Scientist: The target is a PqqD family protein from an unclassified Sphingomonas: MIDDHSIIRRRPDLITADVDGESIVLNSVTGTFYQLNASAARIWQLVESPQTLAAMVAHLTERFDVTAEQCRVDVLELIESLQGRGLVETA

The starting binder is a nanobody, numbered sequentially along its chain: QVQLVESGGGLVQAGGSLRLSCAVSGRTFIFATFGWFRQAPGKEREFVATISWGEPYTLYADSVKGRFTISRDTAKNMVFLQMNSLKIEDTALYYCAVQDPFGLSDSGNEKGYDYWGQGTQVTVSS

Predicted complex (target, then binder):
Amino acid sequence: MIDDHSIIRRRPDLITADVDGESIVLNSVTGTFYQLNASAARIWQLVESPQTLAAMVAHLTERFDVTAEQCRVDVLELIESLQGRGLVETA
Amino acid sequence: QVQLVESGGGLVQAGGSLRLSCAVSGRTFIFATFGWFRQAPGKEREFVATISWGEPYTLYADSVKGRFTISRDTAKNMVFLQMNSLKIEDTALYYCAVQDPFGLSDSGNEKGYDYWGQGTQVTVSS
């Protein structure tokens, strides 16, 4: 269960390449590739260092024309998707 | 559920301009990317341009750089394609589409797009 104080970080053994504002993420253990669009790549950049959900929402709310409530819902959905794909974990 | 409806197509002379609109219904995810694709008769559908919804990052196919501009209006929930200096080879059915943020393909690949409009026809005459 992810809440505002959960720390989100990249899993180990991942290799990132940035291409034209998008990211390619390789799981070096499984050989699986993921293409992240520009928006998902932004989140991926934020979790280069461990981040709380609250910190990510604050950062994005400064840049996006969106309420904190809408931003939180969308960030949580994206983080859960990354977690389900084995790209991030909670600490 | 996102629904997309294109409009603004028509007949235009070479060298002319046309602006396509894509009305987006439903809740728009801030990490969504919208794209314009086109398909000429007898050809495969090809990438034209993309724009990210939240922070407007854009990409263009080489064939349209400098002539076409993609934009969006978050207040009106719309995506636009301004097409200038139109050429006969721009004749095609133009589609608006929206991408899942976790595509197994880049934003220029139609396989990464989950929802598509019906298309609007653009015909460029000499």

All structures here, and all verdicts on whether a change helps or harms binding, are computed rather than measured.

The first candidate puts phenylalanine in place of Ser52 in the binder's CDR2, where the serine just grazes target Ala38 and Ser39. What happens?

Colleague: It is predicted to bind more weakly, so the starting design remains the current lead. No reliable bound arrangement emerges, but the ring may be too large for this spot.

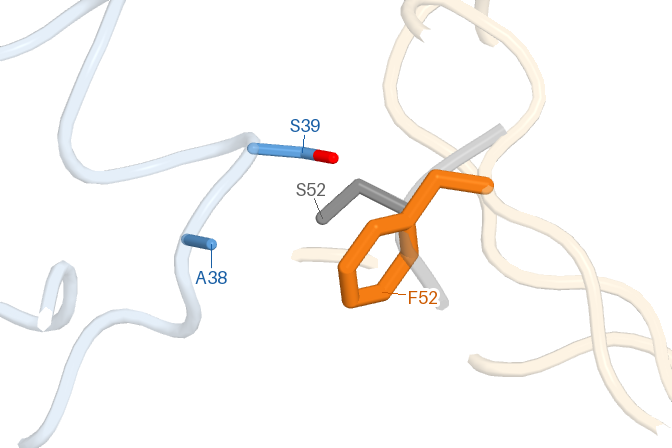
Phenylalanine (orange) in place of binder Ser52 (gray), with target Ala38 and Ser39 (blue). Throughout, dashed lines are the polar contacts of just the one model drawn; the description keeps to bonds found in a majority of the models.

Scientist: What about arginine in place of Phe31, in CDR1? That ring lies among target Ser39, Ile43, Leu60, Asp74, Val75 and Leu78, and its backbone hydrogen-bonds to target Asn37.

Colleague: Predicted binding is weaker, and the binder's placement is uncertain. This largely hydrophobic pocket between helices probably resists burying a charge, even with Asp74 nearby.

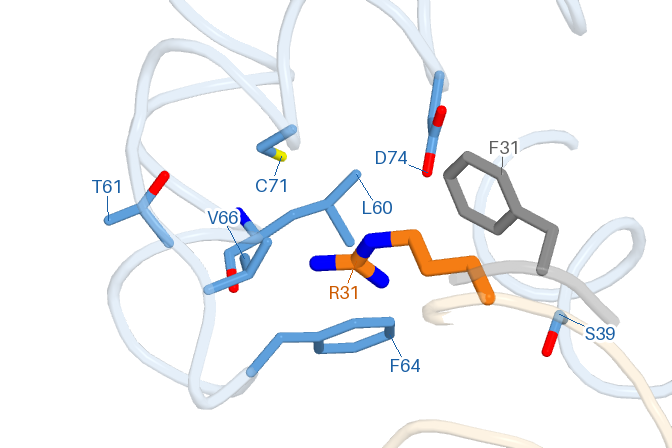
Arginine in place of binder Phe31, overlaid on the earlier pose near target Ser39, Leu60 and Asp74.

Scientist: And phenylalanine in place of Leu59, a CDR2 residue that only brushes target Asp20?

Colleague: That candidate is expected to bind more weakly. It has no dependable pose, and so faint an original contact doesn't explain the loss.

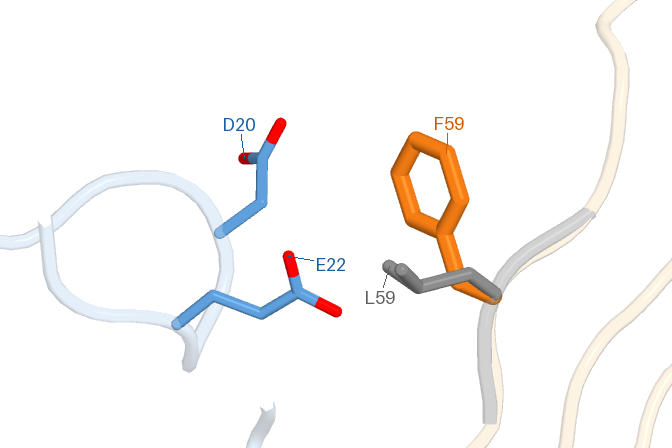
Phenylalanine in place of binder Leu59, overlaid on the earlier pose beside target Asp20 and Glu22.

Scientist: Suppose CDR1 takes tyrosine in place of Arg27 and leucine in place of Phe31. The arginine forms a salt bridge with target Asp74, and the phenylalanine fills the pocket.

Colleague: The pair is predicted to bind more weakly, with its contacts unresolved. Tyrosine cannot make the salt bridge and leucine offers less surface than the ring, so either could be responsible.

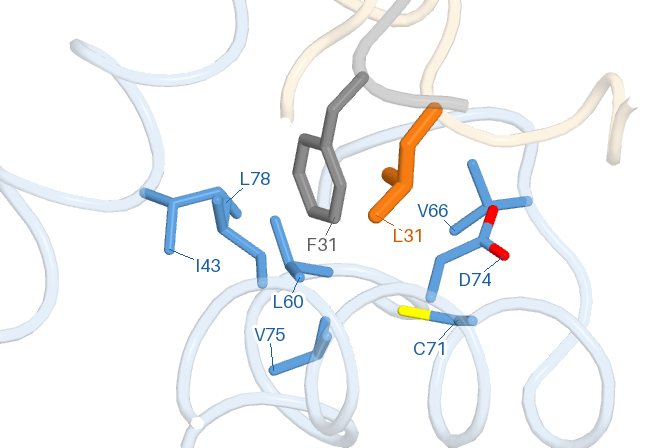
Leucine in place of binder Phe31, among target Ile43, Leu60, Val75 and Leu78.

Scientist: How does asparagine in place of Phe31 fare in the same pocket?

Colleague: Modelled binding weakens, and no clear pose results. A small polar amide likely gives up water without finding enough partners among those hydrophobic side chains.

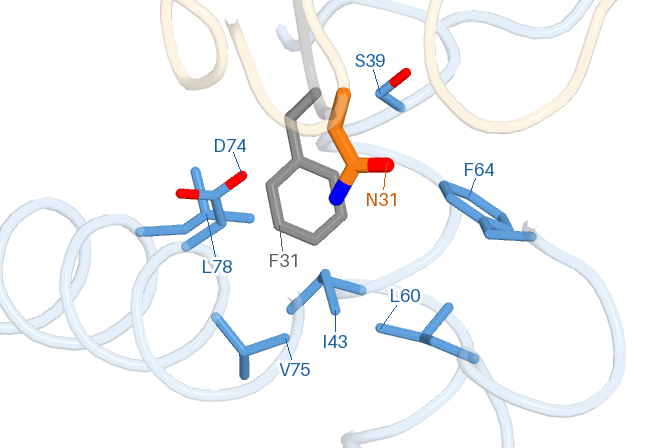
Asparagine in place of binder Phe31, overlaid on the earlier pose with target Ile43, Leu60 and Leu78.

Scientist: Next come tyrosine in place of Ser52, beside target Ala38 and Ser39, and alanine in place of Gly103, a CDR3 residue that skims target Gln35.

Colleague: This candidate is predicted to bind more weakly and cannot be placed reliably. Crowding at binder position 52 would match the phenylalanine result, though the alanine may contribute.

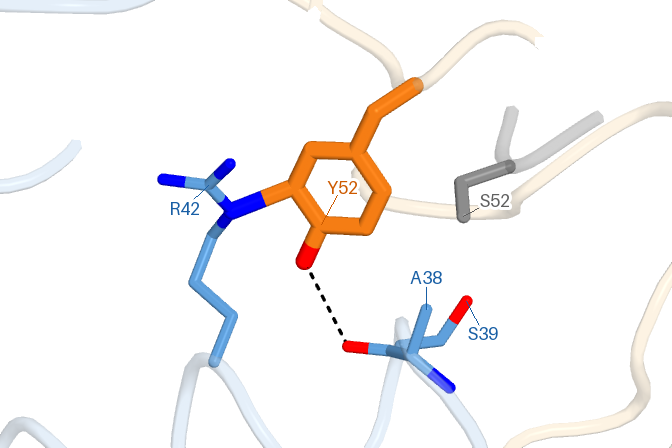
Tyrosine in place of binder Ser52, near target Ala38, Ser39 and Arg42.

Scientist: What of asparagine in place of Ile30, with methionine in place of Tyr57? In CDR1, Ile30 rests against target Phe64, Val66, Cys71 and Asp74, its backbone bonding to Asp74. In CDR2, Tyr57 contacts target Gly21 and Ala38 and hydrogen-bonds to the backbone of Asp20 and Gly21.

Colleague: Weaker binding is predicted, without a trustworthy structure. Asparagine sacrifices hydrophobic surface and methionine lacks the tyrosine hydroxyl, but their effects can't be separated.

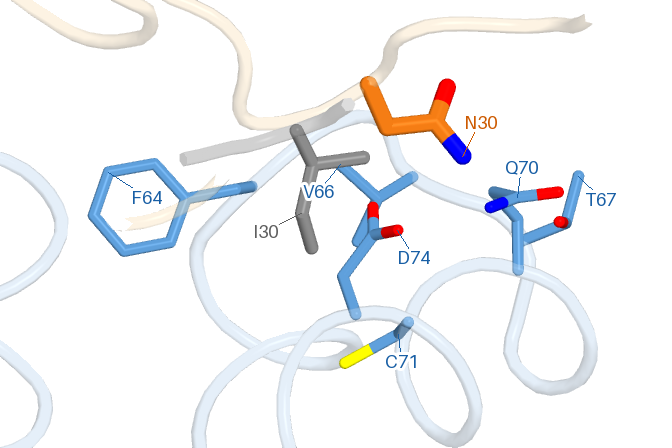
Asparagine in place of binder Ile30, beside target Phe64, Val66, Cys71 and Asp74.

Scientist: Now take alanine in place of Gly54, in CDR2, and leucine in place of Gly103. These glycines lightly touch target Phe64 and Gln35, respectively.

Colleague: It is expected to bind more weakly, so the starting design still leads. The pose is unsettled; perhaps one of the loops needs glycine's small size or backbone freedom.

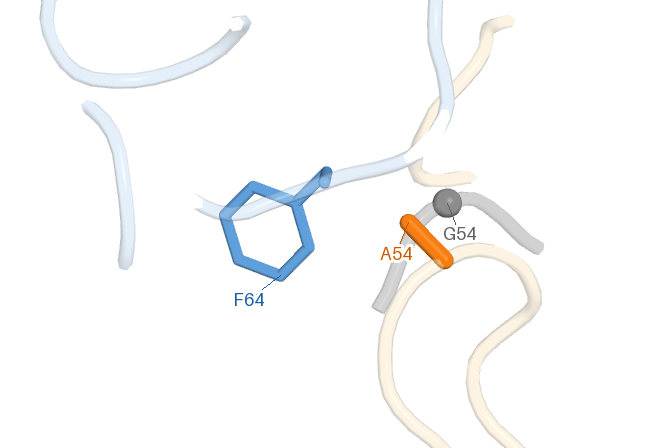
Alanine in place of binder Gly54, next to target Phe64.

Scientist: Another candidate has tryptophan in place of Glu55 and tyrosine in place of Leu104. The CDR2 glutamate forms a salt bridge with target Arg42 and leans on Phe64, while the CDR3 leucine meets target Tyr34.

Colleague: Predicted binding is about the same, and neither change is kept. The tryptophan lies against target Ser39, Arg42, Leu60 and Phe64, while the tyrosine only grazes Gln35. Binder Arg27 gains a salt bridge to target Glu77, but binder Ile30 and Phe31 lose touch with Phe64 and Leu60, respectively. Gains and losses plausibly cancel.

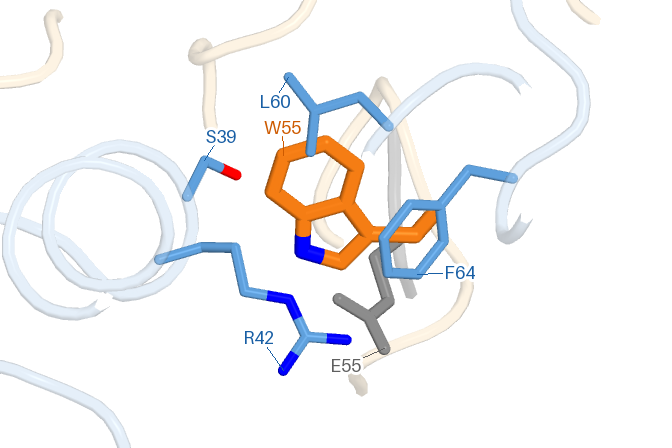
Tryptophan in place of binder Glu55, with target Ser39, Arg42, Leu60 and Phe64.

Scientist: What about leucine in place of Gly54 and aspartate in place of Glu55, the CDR2 neighbours facing target Phe64 and Arg42?

Colleague: This candidate is predicted to bind far more tightly and becomes the current lead. Leu54 nestles against target Leu60 and Phe64, while Asp55 keeps the Arg42 salt bridge and the Phe64 contact. Binder Ile30 leaves Phe64, and binder Ser107 loses its backbone hydrogen bond to target Glu22. Covering a hydrophobic patch while preserving the charge pair probably outweighs that, though neither change is tested alone.

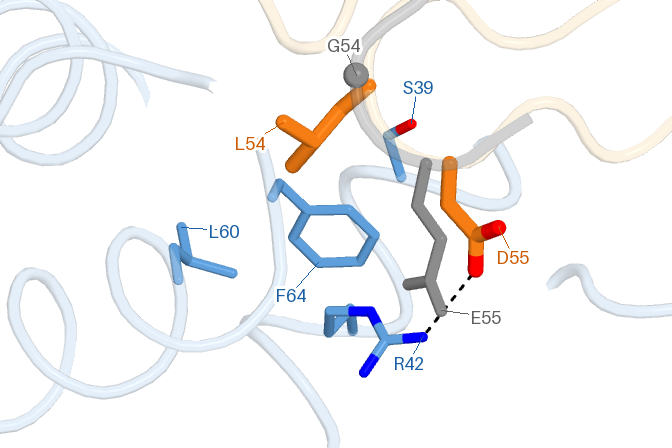
Leucine in place of binder Gly54 and aspartate in place of Glu55, with target Arg42, Leu60 and Phe64.

Scientist: On that same patch and salt bridge, what follows from lysine in place of Leu54 and tryptophan in place of Asp55?

Colleague: Computed binding is weaker than the current lead's. Lys54 reaches target Val66 and hydrogen-bonds to the backbone of Asp65, and Trp55 covers target Ser39, Arg42, Leu60 and Phe64. Contacts also appear elsewhere, but apparently don't repay losing the leucine and the Arg42 salt bridge.

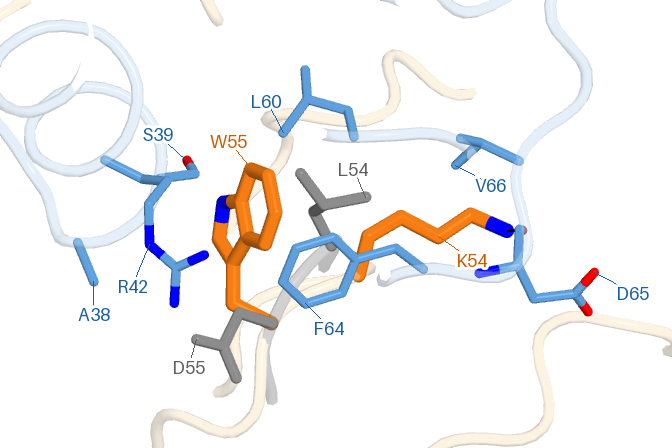
Lysine in place of binder Leu54 and tryptophan in place of Asp55, with target Arg42, Phe64, Asp65 and Val66.

Scientist: In CDR3, consider isoleucine in place of Phe102 and serine in place of Asp106. The ring contacts target Leu36, Leu78, Ser81, Leu82 and Arg85; the aspartate has no lasting partner on the target.

Colleague: Tighter binding is predicted, and both changes join the current lead. Ile102 keeps those contacts and adds target Tyr34, Ser106 brushes target Glu22 and Gln35, and binder Ser107 regains its backbone bond to Glu22. The branched side chain may fit better, or removing a negative charge near Glu22 may ease repulsion.

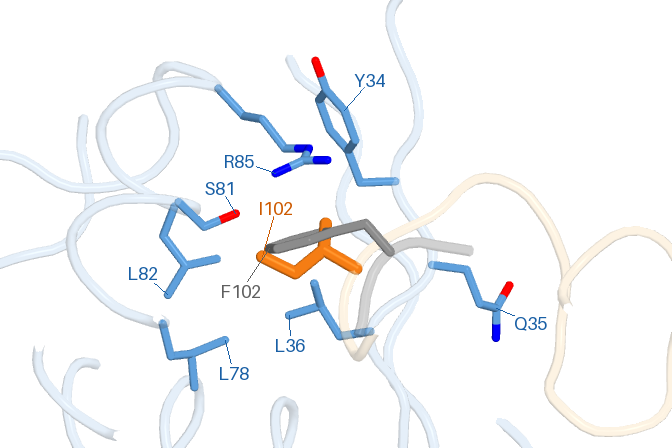
Isoleucine in place of binder Phe102, among target Tyr34, Leu36, Leu78 and Leu82.

Scientist: In this setting, what does phenylalanine in place of Ser52 do? The serine still just reaches target Ala38 and Ser39.

Colleague: The candidate is predicted to bind more weakly. The ring settles on Ala38, but binder Leu54 loses target Leu60 and Val66, both of which it touches in the current lead, and Ser107's backbone bond goes. Bulk here seems to dislodge a useful neighbour.

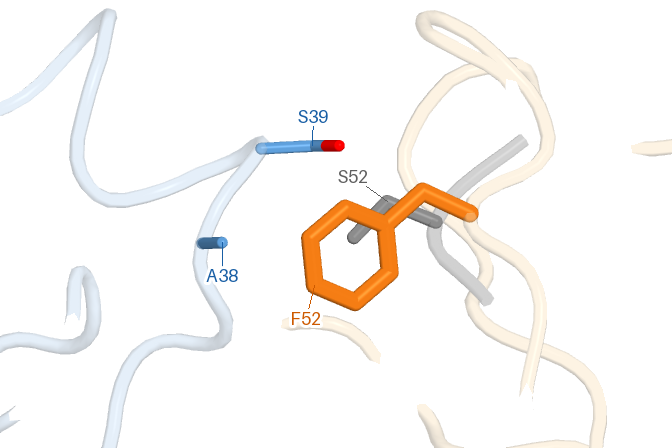
Phenylalanine in place of binder Ser52, beside target Ala38 and Ser39.

Scientist: And histidine in place of Tyr57, with lysine in place of Ser105? The tyrosine now only skims target Asp20, Gly21 and Ala38, as the CDR3 serine does target Gln35.

Colleague: Modelled binding is weaker. His57 just reaches Asp20, while Lys105 lies along target Ile24 and Phe33 and pairs backbones with Phe33. However, binder Ser107 loses its hydrogen bonds to target Glu22, and binder Leu54 leaves Val66. The new CDR3 contacts may come at the expense of more useful ones.

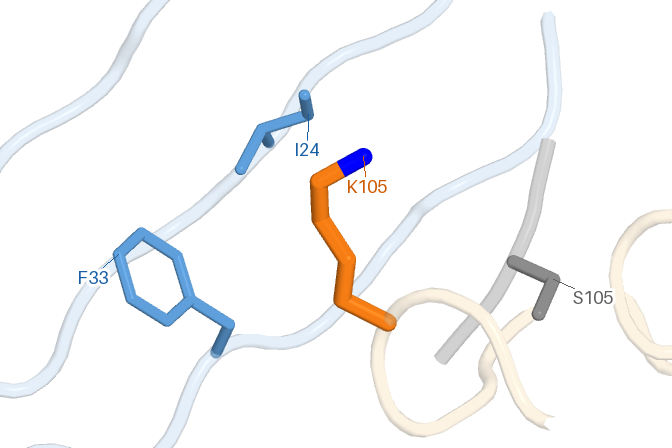
Lysine in place of binder Ser105, near target Ile24 and Phe33, with the old binder overlaid on the new pose.

Scientist: What about isoleucine in place of Phe31, whose ring occupies the pocket lined by target Ile43, Leu60, Val75 and Leu78?

Colleague: It is predicted to bind far more weakly. The backbone bond to target Asn37 survives, but the side chain meets only Ser39 and Leu78, and binder Leu54 loses Leu60. Being hydrophobic seems insufficient without the ring's reach.

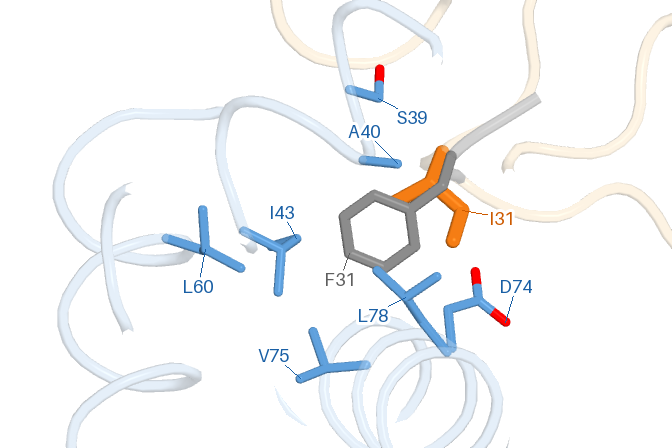
Isoleucine in place of binder Phe31, with target Ser39, Ile43, Leu60 and Leu78.

Scientist: And valine in place of Phe31, in that pocket?

Colleague: Much weaker binding is predicted here too. Valine keeps the backbone bond but contacts only target Ser39 and Ile43, while binder Leu54 loses target Leu60 and Val66. Extra contacts from binder Thr33 and Tyr57 apparently can't offset an underfilled pocket.

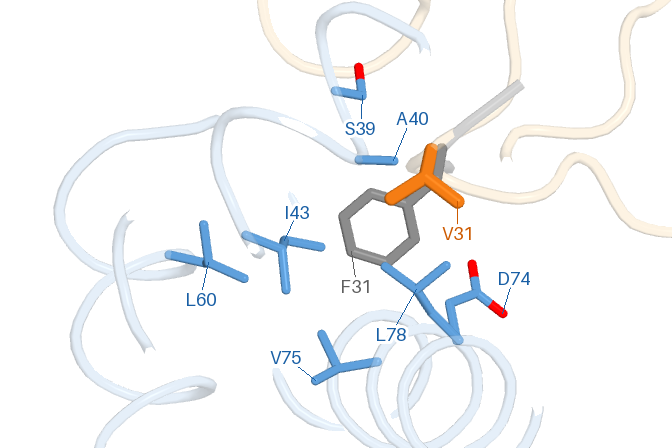
Valine in place of binder Phe31, with target Ser39, Ile43, Val75 and Leu78.

Scientist: How about glycine in place of Asp100, a CDR3 residue in faint contact with target Asn37?

Colleague: This candidate is expected to bind more tightly and becomes the current lead. Gly100 hydrogen-bonds to Asn37 through its backbone, and binder Tyr57 settles against target Asp20, Gly21 and Ala38. Glycine may let the loop turn toward Asn37, and shedding the charge may also help.

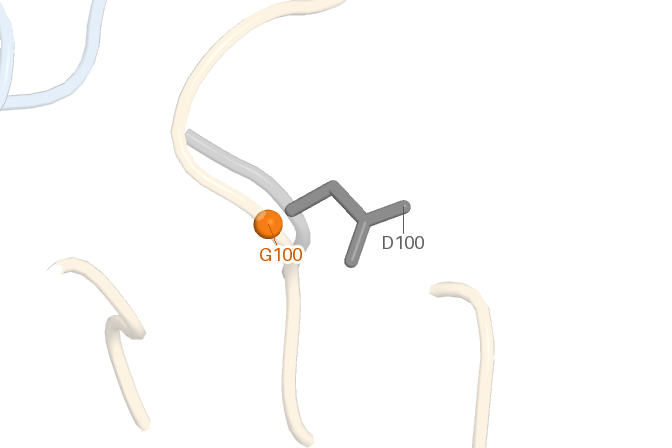
Glycine in place of binder Asp100, with no target residue near enough to be drawn.

Scientist: Then consider phenylalanine in place of Ser52, still grazing target Ala38 and Ser39, with serine in place of Gly103, whose backbone now bonds to that of target Gln35.

Colleague: Predicted binding weakens, so neither is kept. Ser103 preserves the backbone bond and Phe52 rests on Ala38, but binder Tyr57 loses its bond to target Asp20 and its contacts with Gly21 and Ala38. The ring is the likelier cause, given its results alone.

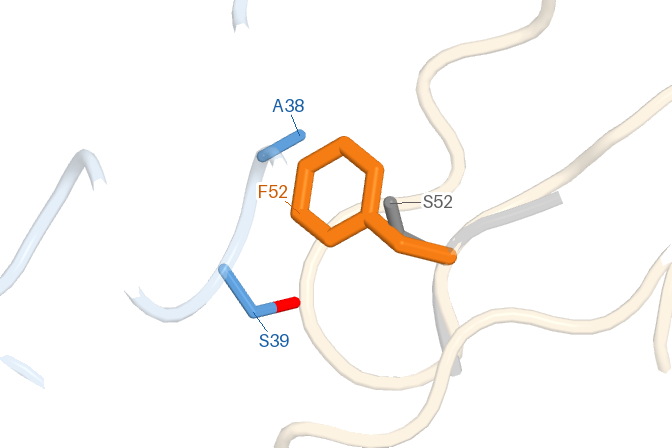
Phenylalanine in place of binder Ser52, near target Ala38 and Ser39.

Scientist: Which design comes out best overall?

Colleague: The one carrying Leu54, Asp55, Gly100, Ile102 and Ser106. It has a confidently modelled interface and is predicted to bind far more tightly than the start. Its sequence is: QVQLVESGGGLVQAGGSLRLSCAVSGRTFIFATFGWFRQAPGKEREFVATISWLDPYTLYADSVKGRFTISRDTAKNMVFLQMNSLKIEDTALYYCAVQGPIGLSSSGNEKGYDYWGQGTQVTVSS

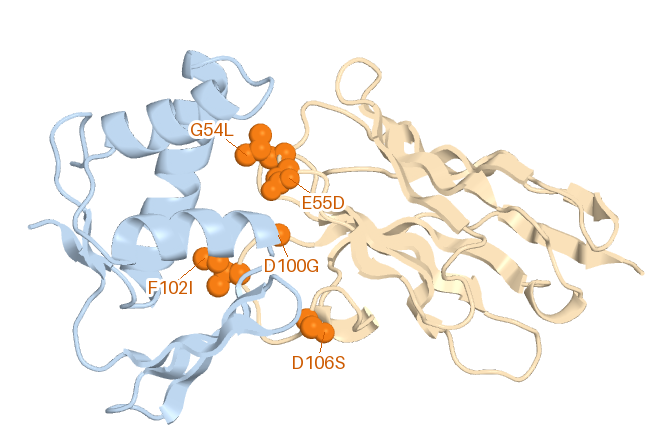
The whole final complex, with the target pale blue, the binder pale orange and side chains that differ from the start as orange spheres.

Scientist: So what does this target want from a binder?

Colleague: The predictions favor phenylalanine at binder position 31, filling the pocket between the target's helices. They also favor leucine at 54 against target Leu60 and Phe64, an acid at 55 facing target Arg42, isoleucine at 102 against target Leu36, Leu78 and Leu82, and a small neutral residue at 106, though these are judged only in pairs.

Around that core, the favored design hydrogen-bonds to target Asn37 through binder Thr33 and the backbones of Phe31, Gly100 and Pro101, with glycine preferred over aspartate at 100. It keeps binder Arg27 and Ile30 at target Asp74, binder Tyr57 at target Asp20, and binder Ser107 at target Glu22.

The predictions argue against smaller, polar or charged replacements at binder position 31, aromatic rings at 52, phenylalanine at 59, and new contacts that displace established ones.